# Editing an antibody Fv against 5-carboxymethyl-2-hydroxymuconate Delta-isomerase

A binder at this site had to cover exposed nonpolar side chains while accommodating the carboxylates, histidines and arginine among them. The largely helical surface belongs to 5-carboxymethyl-2-hydroxymuconate Delta-isomerase from Alphaproteobacteria. All structures and binding effects here were computed, and none was measured in a laboratory.

Target: MPHCVIEYTRDIEKKIDISELLETAFDAVLTSGHFDRASIKARAIGFDIFKSGQSRDDYIHVKLRILSGRTADEKKFLSDHLIAAIGPHIGNTKSLTVEIIDMDRGSYGKLIAPD

Starting Fv: VH: QVQLVQSGAEVKKPGSSVKVSCKASGGSISNHIISWVRQAPGQGLEWMGWIIPGTRRKNYAQKFQGRVIITADESSNTAYMELNSLKSEDTAVYYCAKDGTAGDLEPGVAGWGILAIWGQGTMVTVSS VL: DIVLTQTPLSLPVSLGDQASISCRSSQSLLQFNGDNYLHWYLQKPGQSPKLLIYKASNRFSGVPDRFSGSGSGTDFTLKISRVEAEDLGVYFCSQAQGYLRYTFGAGTKLELK

Computed backbone of the complex, before any changes:
């Protein structure tokens, strides 16, 4: 059950279509081959208050939260894959980072509404 | 290993349409990028468009916008490319190609934007 | 769109020669992660293209070590240290920046003198 969260500095909305960035991230999570389409959740949040270095450098940070059990090599593949897919779409944004985060499999709860 | 098998050669009249199929075996296309590339006789390679069957997102090269329709049927594991209003200049071999995503390229290597596996090609001849 | 310019367009060789093929990109193909997203394909006579080198310098599985790729940014080179008969065909460079907007070089035909 991957949750893909794009955190970004709000000023990039002036130069980047965030809806397209989110679609790209969703496509990247899907094309990684690790997850069922129906299980993928993607969302984006902009930050109005931020600091980067000694200035207001724009940045994008992507968190991919996944159920635990993948190896370090599998997680490195996931972060490399997301960077390859998303990187061409960030224009002159100063930084793109991706973090793969294990969620505890034993305590993860879900309820799926019937169709 | 995924393999791509395309439909057979076609002879068409100008103004008609052609629909080429690309059936995958050895793995699902749903999580992959399926691209269509053509090659006129004695010429180079020309990208036409792609689809991600699992999200149905697609993109077309500007030259073919309005004439090309790329689709996929996940249940038959098949992608399709339809080219309308055919002209003699459309005489070419049409290839489908699958990216190297989902670990199909090399272990631990992101394959985004890399055409790892190609179909055998489909010759489409447009003549009066 | 990104234009890839290959030189030469035709490269006559004798078996055993070294061969060198250039690909120049109209824009840098160097990504944030330090990889150069420039790829090489070989199309043998009567066959579909096959991947040869990915990300400028990585040989695809099964590709002989006489093939090597190099370069960064806008200038890339494919080298064959000792040409064999099975190496004959057309070589294409390729890129897919702009959310998979593929472009290809015009191709370099490697052929016997």
């Amino acid at each position: 059950m991957p949750h893909c969260v794009i955190e970004y500095t709000r000023d990039i909305e002036k130069k980047i279509d965030i809806s397209e960035l989110l679609e790209t991230a969703f496509d990247a999570v899907l094309t990684s081959g690790h997850f069922d389409r129906a299980s993928i959740k993607a969302r984006a949040i902009g930050f109005d208050i931020f600091k980067s270095g000694q200035s207001r450098d724009d940045y994008i940070h992507v968190k991919l939260r996944i159920l635990s059990g993948r190896t370090a090599d599998e997680k490195k593949f996931l972060s490399d894959h997301l960077i390859a897919a998303i990187g061409p779409h960030i224009g002159n944004t100063k930084s793109l980072t991706v973090e793969i985060i294990d969620m505890d499999r034993g305590s993860y709860g879900k309820l799926i509404a019937p169709d | 290993q995924v393999q791509l098998v395309q439909s057979g050669a076609e002879v068409k009249k100008p103004g008609s349409s052609v629909k080429v199929s690309c059936k995958a075996s050895g793995g699902s296309i749903s999580n992959h990028i399926i691209s269509w590339v053509r090659q006129a006789p004695g010429q180079g390679l020309e990208w036409m468009g792609w689809i991600i069957p699992g999200t149905r997102r697609k993109n077309y090269a500007q030259k073919f916008q309005g004439r090309v329709i790329i689709t996929a049927d996940e249940s038959s594991n098949t992608a399709y490319m339809e080219l309308n209003s055919l002209k003699s200049e459309d005489t070419a071999v049409y290839y489908c190609a699958k990216d190297g995503t989902a670990g199909d390229l090399e272990p631990g290597v992101a394959g985004w934007g890399i055409l790892a596996i190609w179909g055998q090609g489909t010759m489409v001849t447009v003549s009066s | 769109d990104i234009v890839l310019t290959q030189t030469p367009l035709s490269l006559p060789v004798s078996l055993g020669d070294q061969a060198s093929i250039s690909c120049r990109s109209s824009q840098s193909l160097l990504q944030f992660n330090g990889d150069n997203y420039l790829h090489w394909y070989l199309q043998k006579p009567g066959q579909s293209p096959k991947l040869l080198i990915y990300k400028a310098s990585n040989r695809f599985s099964g590709v002989p070590d006489r093939f090597s790729g190099s370069g960064s940014g806008t200038d890339f080179t494919l080298k064959i240290s000792r040409v064999e008969a099975e190496d004959l065909g057309v070589y294409f460079c390729s890129q897919a920046q702009g959310y998979l907007r593929y472009t290809f070089g015009a191709g370099t035909k490697l052929e016997l003198k």

HC and LC mark the binder's heavy and light chains, each numbered sequentially. Residues without a prefix belong to the target. Each mutant was made from and compared with the current lead, initially the starting Fv.

## HC V109R

HC V109R was predicted to weaken binding. The CDR-H3 valine had only grazed target F77, and the mutant could not be placed reliably. A long, charged side chain may have been hard to accommodate there.

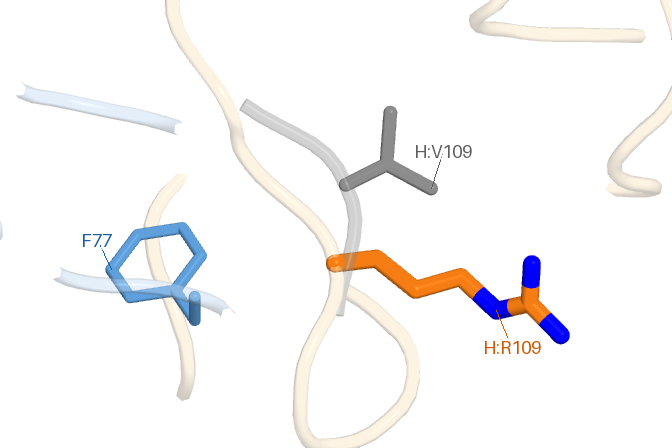
HC V109R beside target F77, with the old side chain gray, the new one orange and the target blue. Dashes in these pictures mark polar contacts in a single prediction; some don't hold up in repeat predictions, and the text doesn't count them.

## HC I52R

HC I52R was also predicted to weaken binding. In CDR-H2, isoleucine had rested against D27 and T31. Arginine could in principle pair with D27, but no dependable complex emerged, suggesting that compact shape mattered more than charge.

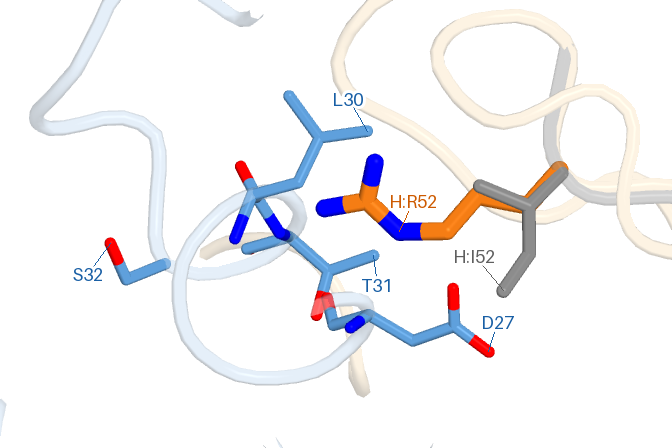
HC I52R overlaid on the earlier pose, with target D27, L30, T31 and S32.

## LC Y99F

With LC Y99F, predicted binding weakened. The CDR-L3 tyrosine had contacted T24 and H89 and hydrogen-bonded to D27. Phenylalanine lacks only the hydroxyl, so a polar group probably mattered, although the mutant's placement was uncertain.

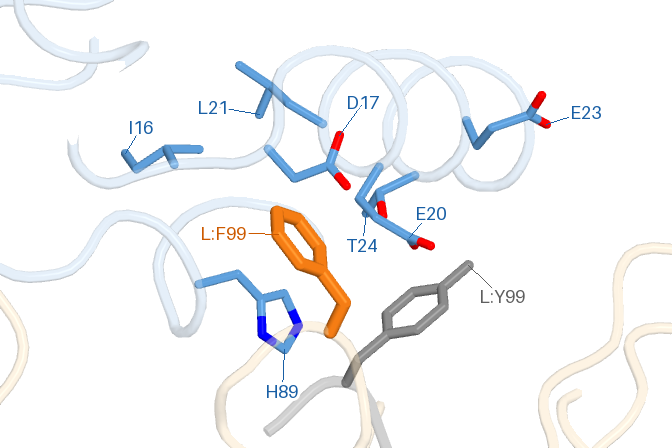
LC Y99F with nearby target residues, including E20, T24 and H89.

## HC R57K

HC R57K was predicted to weaken binding. This CDR-H2 arginine had formed salt bridges with E20 and D27 while lying against E23. Lysine kept the charge but gave no reliable pose, perhaps because its amine cannot span carboxylates as a guanidinium group can.

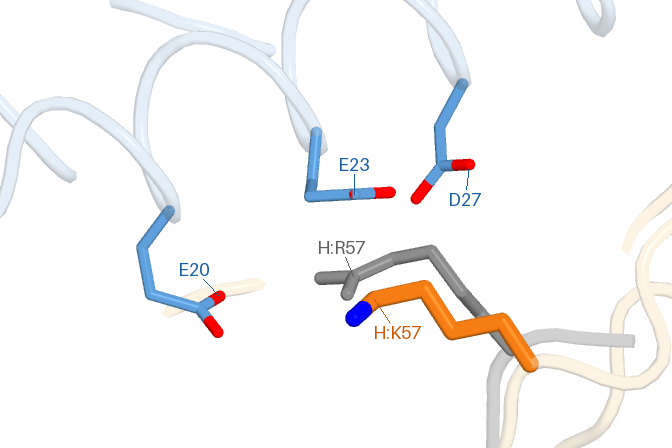
HC R57K overlaid on the earlier pose, with target E20, E23 and D27.

## HC N31R + HC I52L + HC P53N + LC N33G

Together, HC N31R + HC I52L + HC P53N + LC N33G were predicted to weaken binding. Previously, HC N31 in CDR-H1 had met L30, HC I52 had met D27 and T31, HC P53 had skimmed R37, and LC N33 in CDR-L1 had met I83. The new arrangement was uncertain, and no single edit could be blamed.

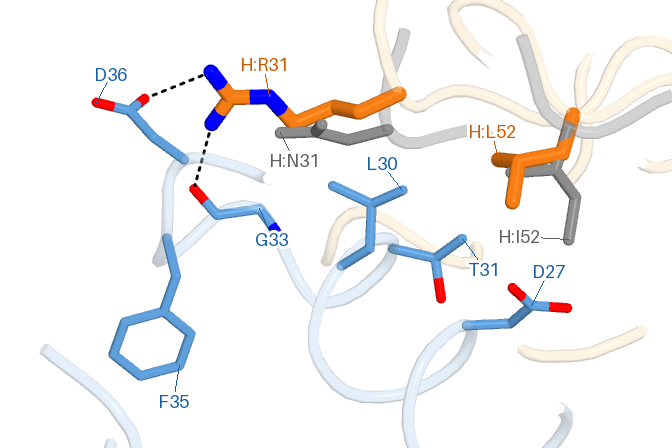
HC N31R + HC I52L near target D27, L30, T31 and F35.

## HC G108R + LC N33S + LC G98E + LC Y99S

HC G108R + LC N33S + LC G98E + LC Y99S weakened predicted binding. The edits replaced side chains contacting I83, T24, D27 and H89, along with glycines that had brushed F77 (HC G108) and P88 and H89 (LC G98). Without a trustworthy pose, lost contacts could not be distinguished from crowding.

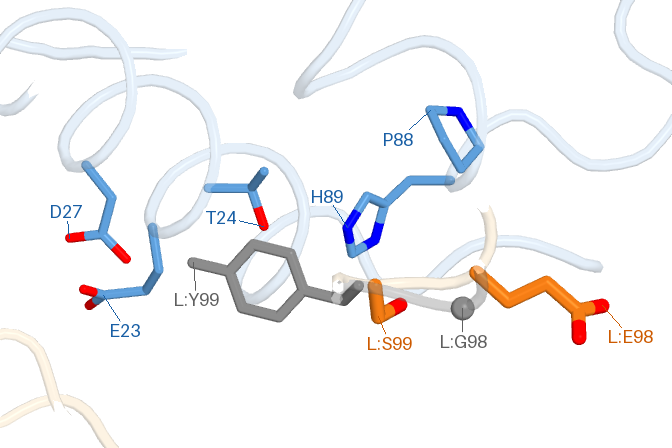
LC Y99S + LC G98E near target T24, D27, P88 and H89.

## HC R57G

For HC R57G, the prediction was weaker binding. Glycine removed the side chain that had bridged E20 and D27, and the complex was left poorly defined. Like the lysine result, this suggested that the acidic patch favored arginine.

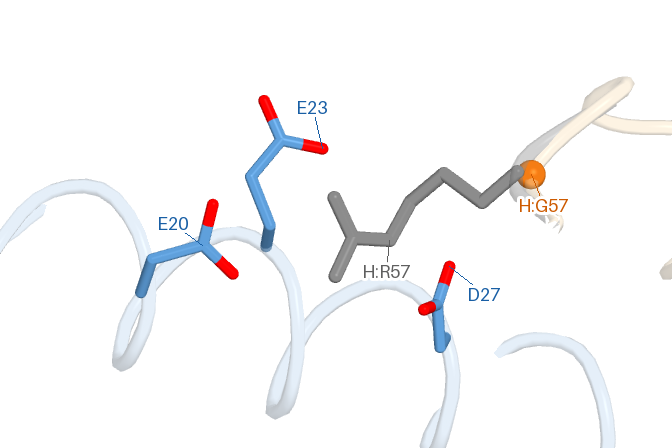
HC R57G overlaid on the earlier pose, with target E20, E23 and D27.

## HC G54W

HC G54W was predicted to weaken binding. The CDR-H2 glycine had hydrogen-bonded to R37 through its backbone. A bulky indole may have disrupted that close approach, though the mutant's contacts could not be established.

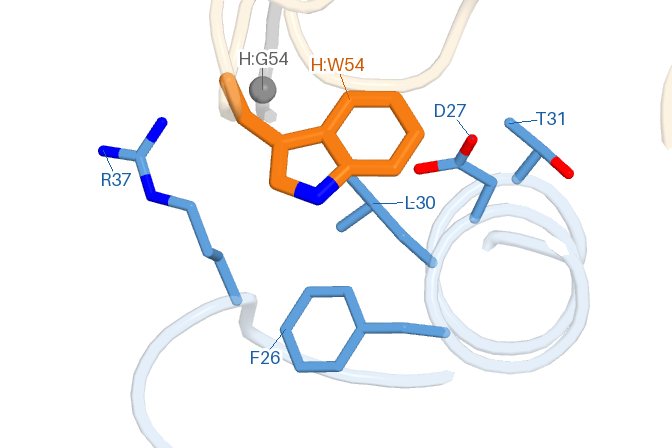
HC G54W overlaid on the earlier pose, near target F26, L30 and R37.

## HC A110S

HC A110S was predicted to strengthen binding greatly, and the mutant became the current lead. The CDR-H3 alanine had leaned on H81, and serine kept that contact while adding a hydrogen bond to it. A small hydroxyl likely suited the histidine by offering a polar partner with little extra bulk.

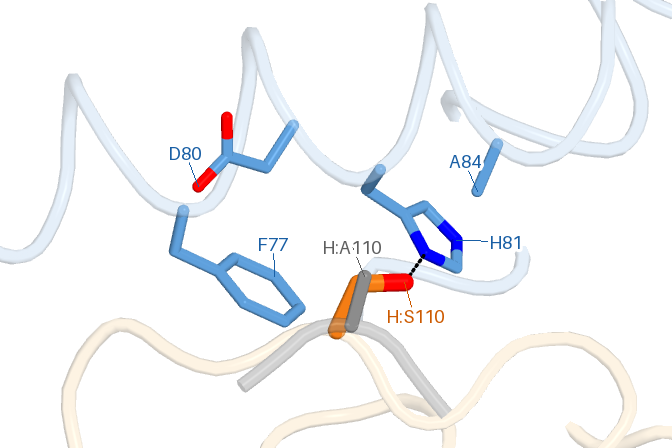
HC A110S with target F77, D80, H81 and A84.

## HC G54S + HC T55F + HC V109I + LC F32L

The combination HC G54S + HC T55F + HC V109I + LC F32L was predicted to weaken binding sharply. HC G54 had bonded to R37, HC T55 had touched F26 and bonded to D27, HC V109 had grazed F77, and LC F32 had covered I90 and L96. No credible pose remained to show which change mattered.

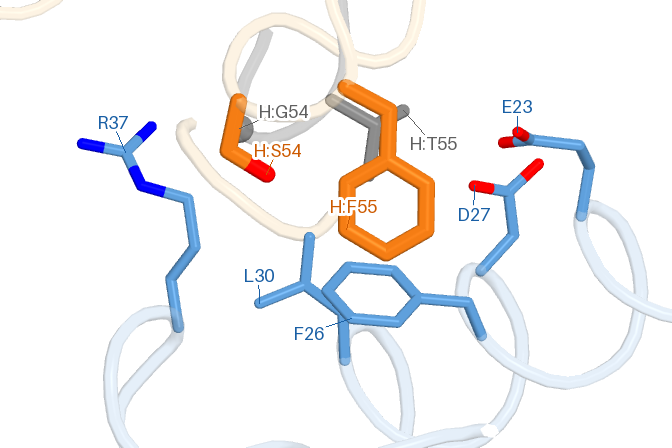
HC T55F + HC G54S overlaid on the earlier pose, near target F26, D27 and R37.

## HC G111T

HC G111T strengthened predicted binding and was carried forward. The CDR-H3 glycine had made no steady contact, and threonine only brushed F77 and H81. Elsewhere, HC N31 gained a hydrogen bond to R37, HC A102 reached F77 and HC P107 reached D73. HC T55 lost its F26 contact and D27 bond, and HC R57 lost its packing against D27 but kept the salt bridge. The benefit may have been indirect, with threonine restricting the loop's shape.

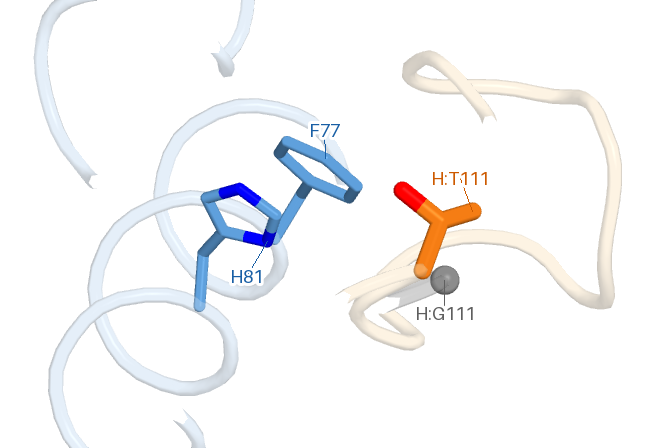
HC G111T with target F77 and H81.

## HC G100A

HC G100A was predicted to weaken binding. The CDR-H3 glycine's faint contact with T31 disappeared, as did the bond from HC N31 to R37. The loop may have relied on glycine's backbone freedom.

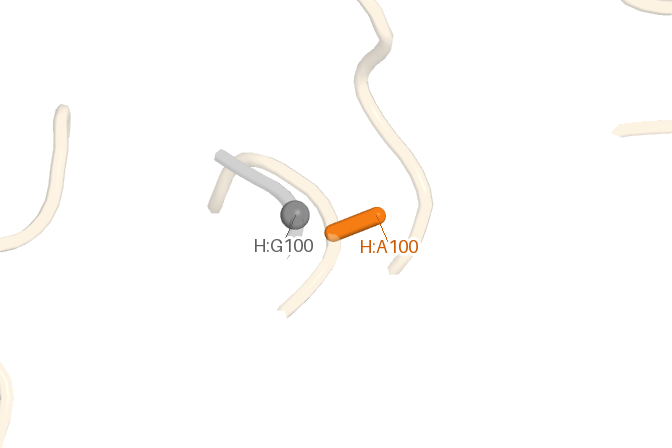
HC G100A, with no target residue close enough to draw.

## HC N31D + HC T111Y + HC W112R + LC G98T

With HC N31D + HC T111Y + HC W112R + LC G98T, binding was predicted to weaken greatly. HC W112 in CDR-H3 had covered A28, H81, A84 and A85, and HC N31 had engaged L30 and R37. The other two positions had made only glancing contacts. Putting a charge into the tryptophan's largely nonpolar seat was a plausible cause, but the edit was not isolated and the pose was unresolved.

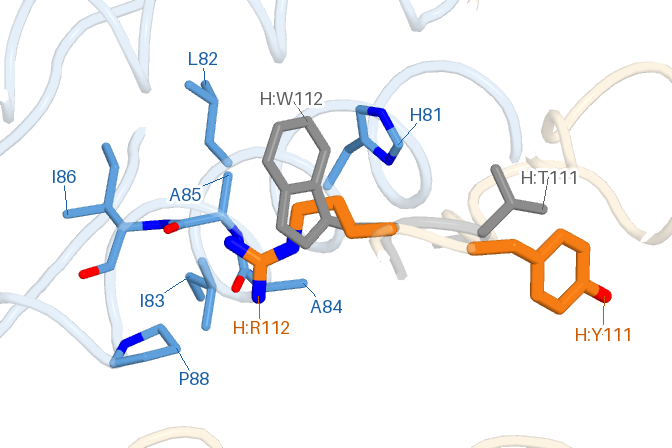
HC W112R + HC T111Y overlaid on the earlier pose, near target H81, A84 and A85.

## HC R57I + HC G100P + LC G98N + LC Y99P

HC R57I + HC G100P + LC G98N + LC Y99P was predicted to weaken binding severely. It removed the arginine paired with E20 and D27 and the tyrosine bonded to D27 and H89, and it replaced glycines that had skimmed T31 and H89. The prolines may also have distorted both CDR3 loops, but no reliable structure separated these effects.

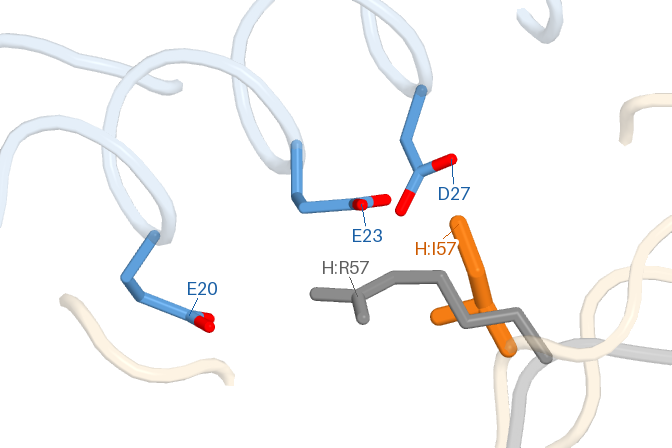
HC R57I overlaid on the earlier pose, with target E20, E23 and D27.

## LC Q31N

LC Q31N left predicted binding about the same and was not kept. In CDR-L1, glutamine had lain against P88, whereas the shorter asparagine hydrogen-bonded to the I83 backbone. The exchange appeared roughly even.

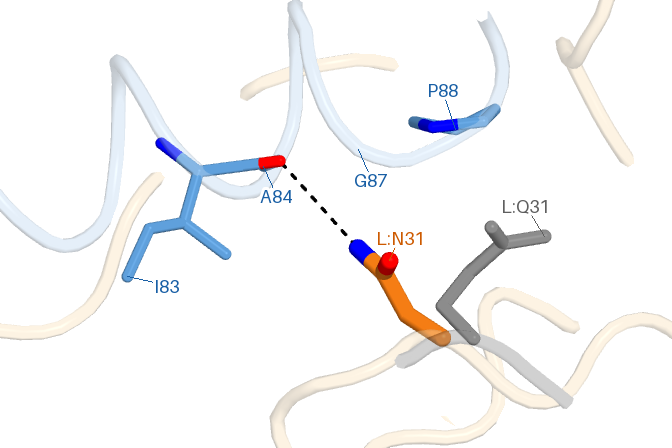
LC Q31N with target I83, A84, G87 and P88.

## HC G54A + HC A102Y + LC G98P + LC Y99N

Together, HC G54A + HC A102Y + LC G98P + LC Y99N were predicted to strengthen binding, and all entered the current lead. HC A54 turned a by-then marginal R37 contact into close packing and a backbone hydrogen bond. In CDR-H3, HC Y102 spread across D73, E74 and F77, where alanine had reached only F77. LC P98 lightly touched P88 as well as H89.

LC N99 gave up tyrosine's contacts with T24 and D27 and hydrogen-bonded to E20 and H89. Meanwhile, the HC N31 bond moved from R37 to the F35 backbone. Broader coverage and new polar partners may have outweighed the losses, but no edit could be credited alone.

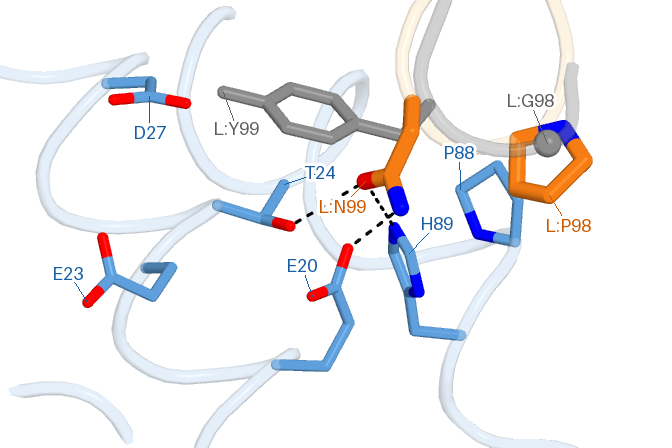
LC Y99N + LC G98P near target E20, D27, P88 and H89.

## LC D35K

LC D35K was predicted to leave binding essentially unchanged, so the current lead stood. The CDR-L1 aspartate had sat near the like-charged D80, and lysine formed a salt bridge with it. These contacts did not explain the lack of a gain.

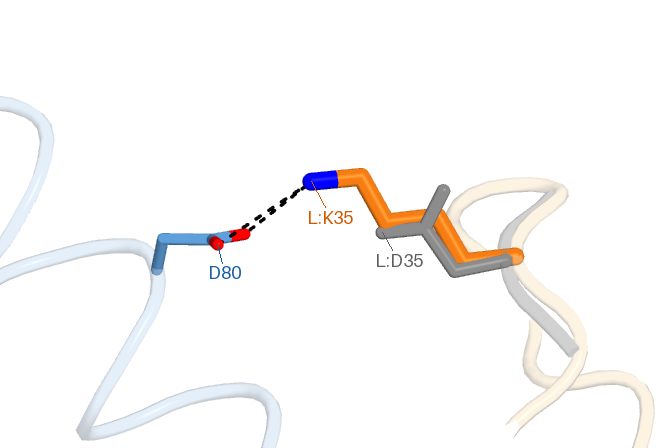
LC D35K with target D80.

## HC G54A + HC A102Y + HC A110S + HC G111T + LC G98P + LC Y99N

The best design overall carried these six edits. It had a confidently modelled interface and was predicted to bind far more strongly than the starting Fv.

Final Fv: VH: QVQLVQSGAEVKKPGSSVKVSCKASGGSISNHIISWVRQAPGQGLEWMGWIIPATRRKNYAQKFQGRVIITADESSNTAYMELNSLKSEDTAVYYCAKDGTYGDLEPGVSTWGILAIWGQGTMVTVSS VL: DIVLTQTPLSLPVSLGDQASISCRSSQSLLQFNGDNYLHWYLQKPGQSPKLLIYKASNRFSGVPDRFSGSGSGTDFTLKISRVEAEDLGVYFCSQAQPNLRYTFGAGTKLELK

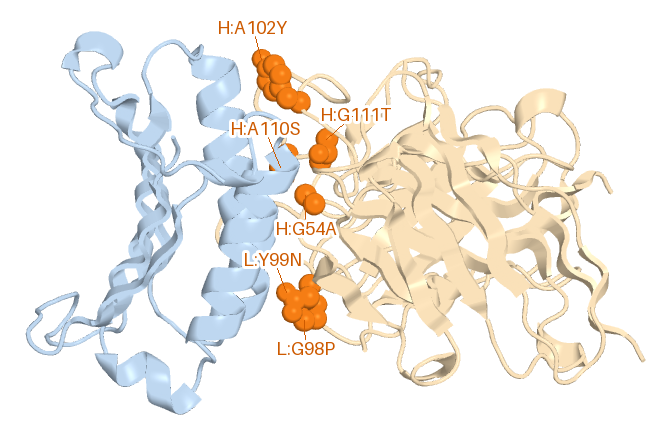
The final complex, with the target pale blue, the binder pale orange and side chains that differ from the start as orange spheres.

## What this target wanted from a binder

The predictions favored arginine at HC 57, which finally paired with E20, E23 and D27. They also favored a small hydroxyl at HC 110 for H81 and threonine over glycine at HC 111, each supported by a single edit. The large ring of HC W112 spanned D27, A28, H81, A84 and A85, though it was never changed alone. CDR-L1 added nonpolar contact with I83, A84, P88 and I90.

Support for a small residue at HC 54 beside R37, an aromatic at HC 102 over D73, E74 and F77, and proline and asparagine at LC 98 and LC 99 came mainly from one combined mutant. LC 99 appeared to need hydrogen bonding more than a ring.

The predictions argued against arginine at HC 52 or HC 109, tryptophan at HC 54, phenylalanine at LC 99, and replacing HC G100 or HC R57, even with lysine in the latter case. An extra salt bridge to D80, which LC K55 already engaged, brought no predicted benefit.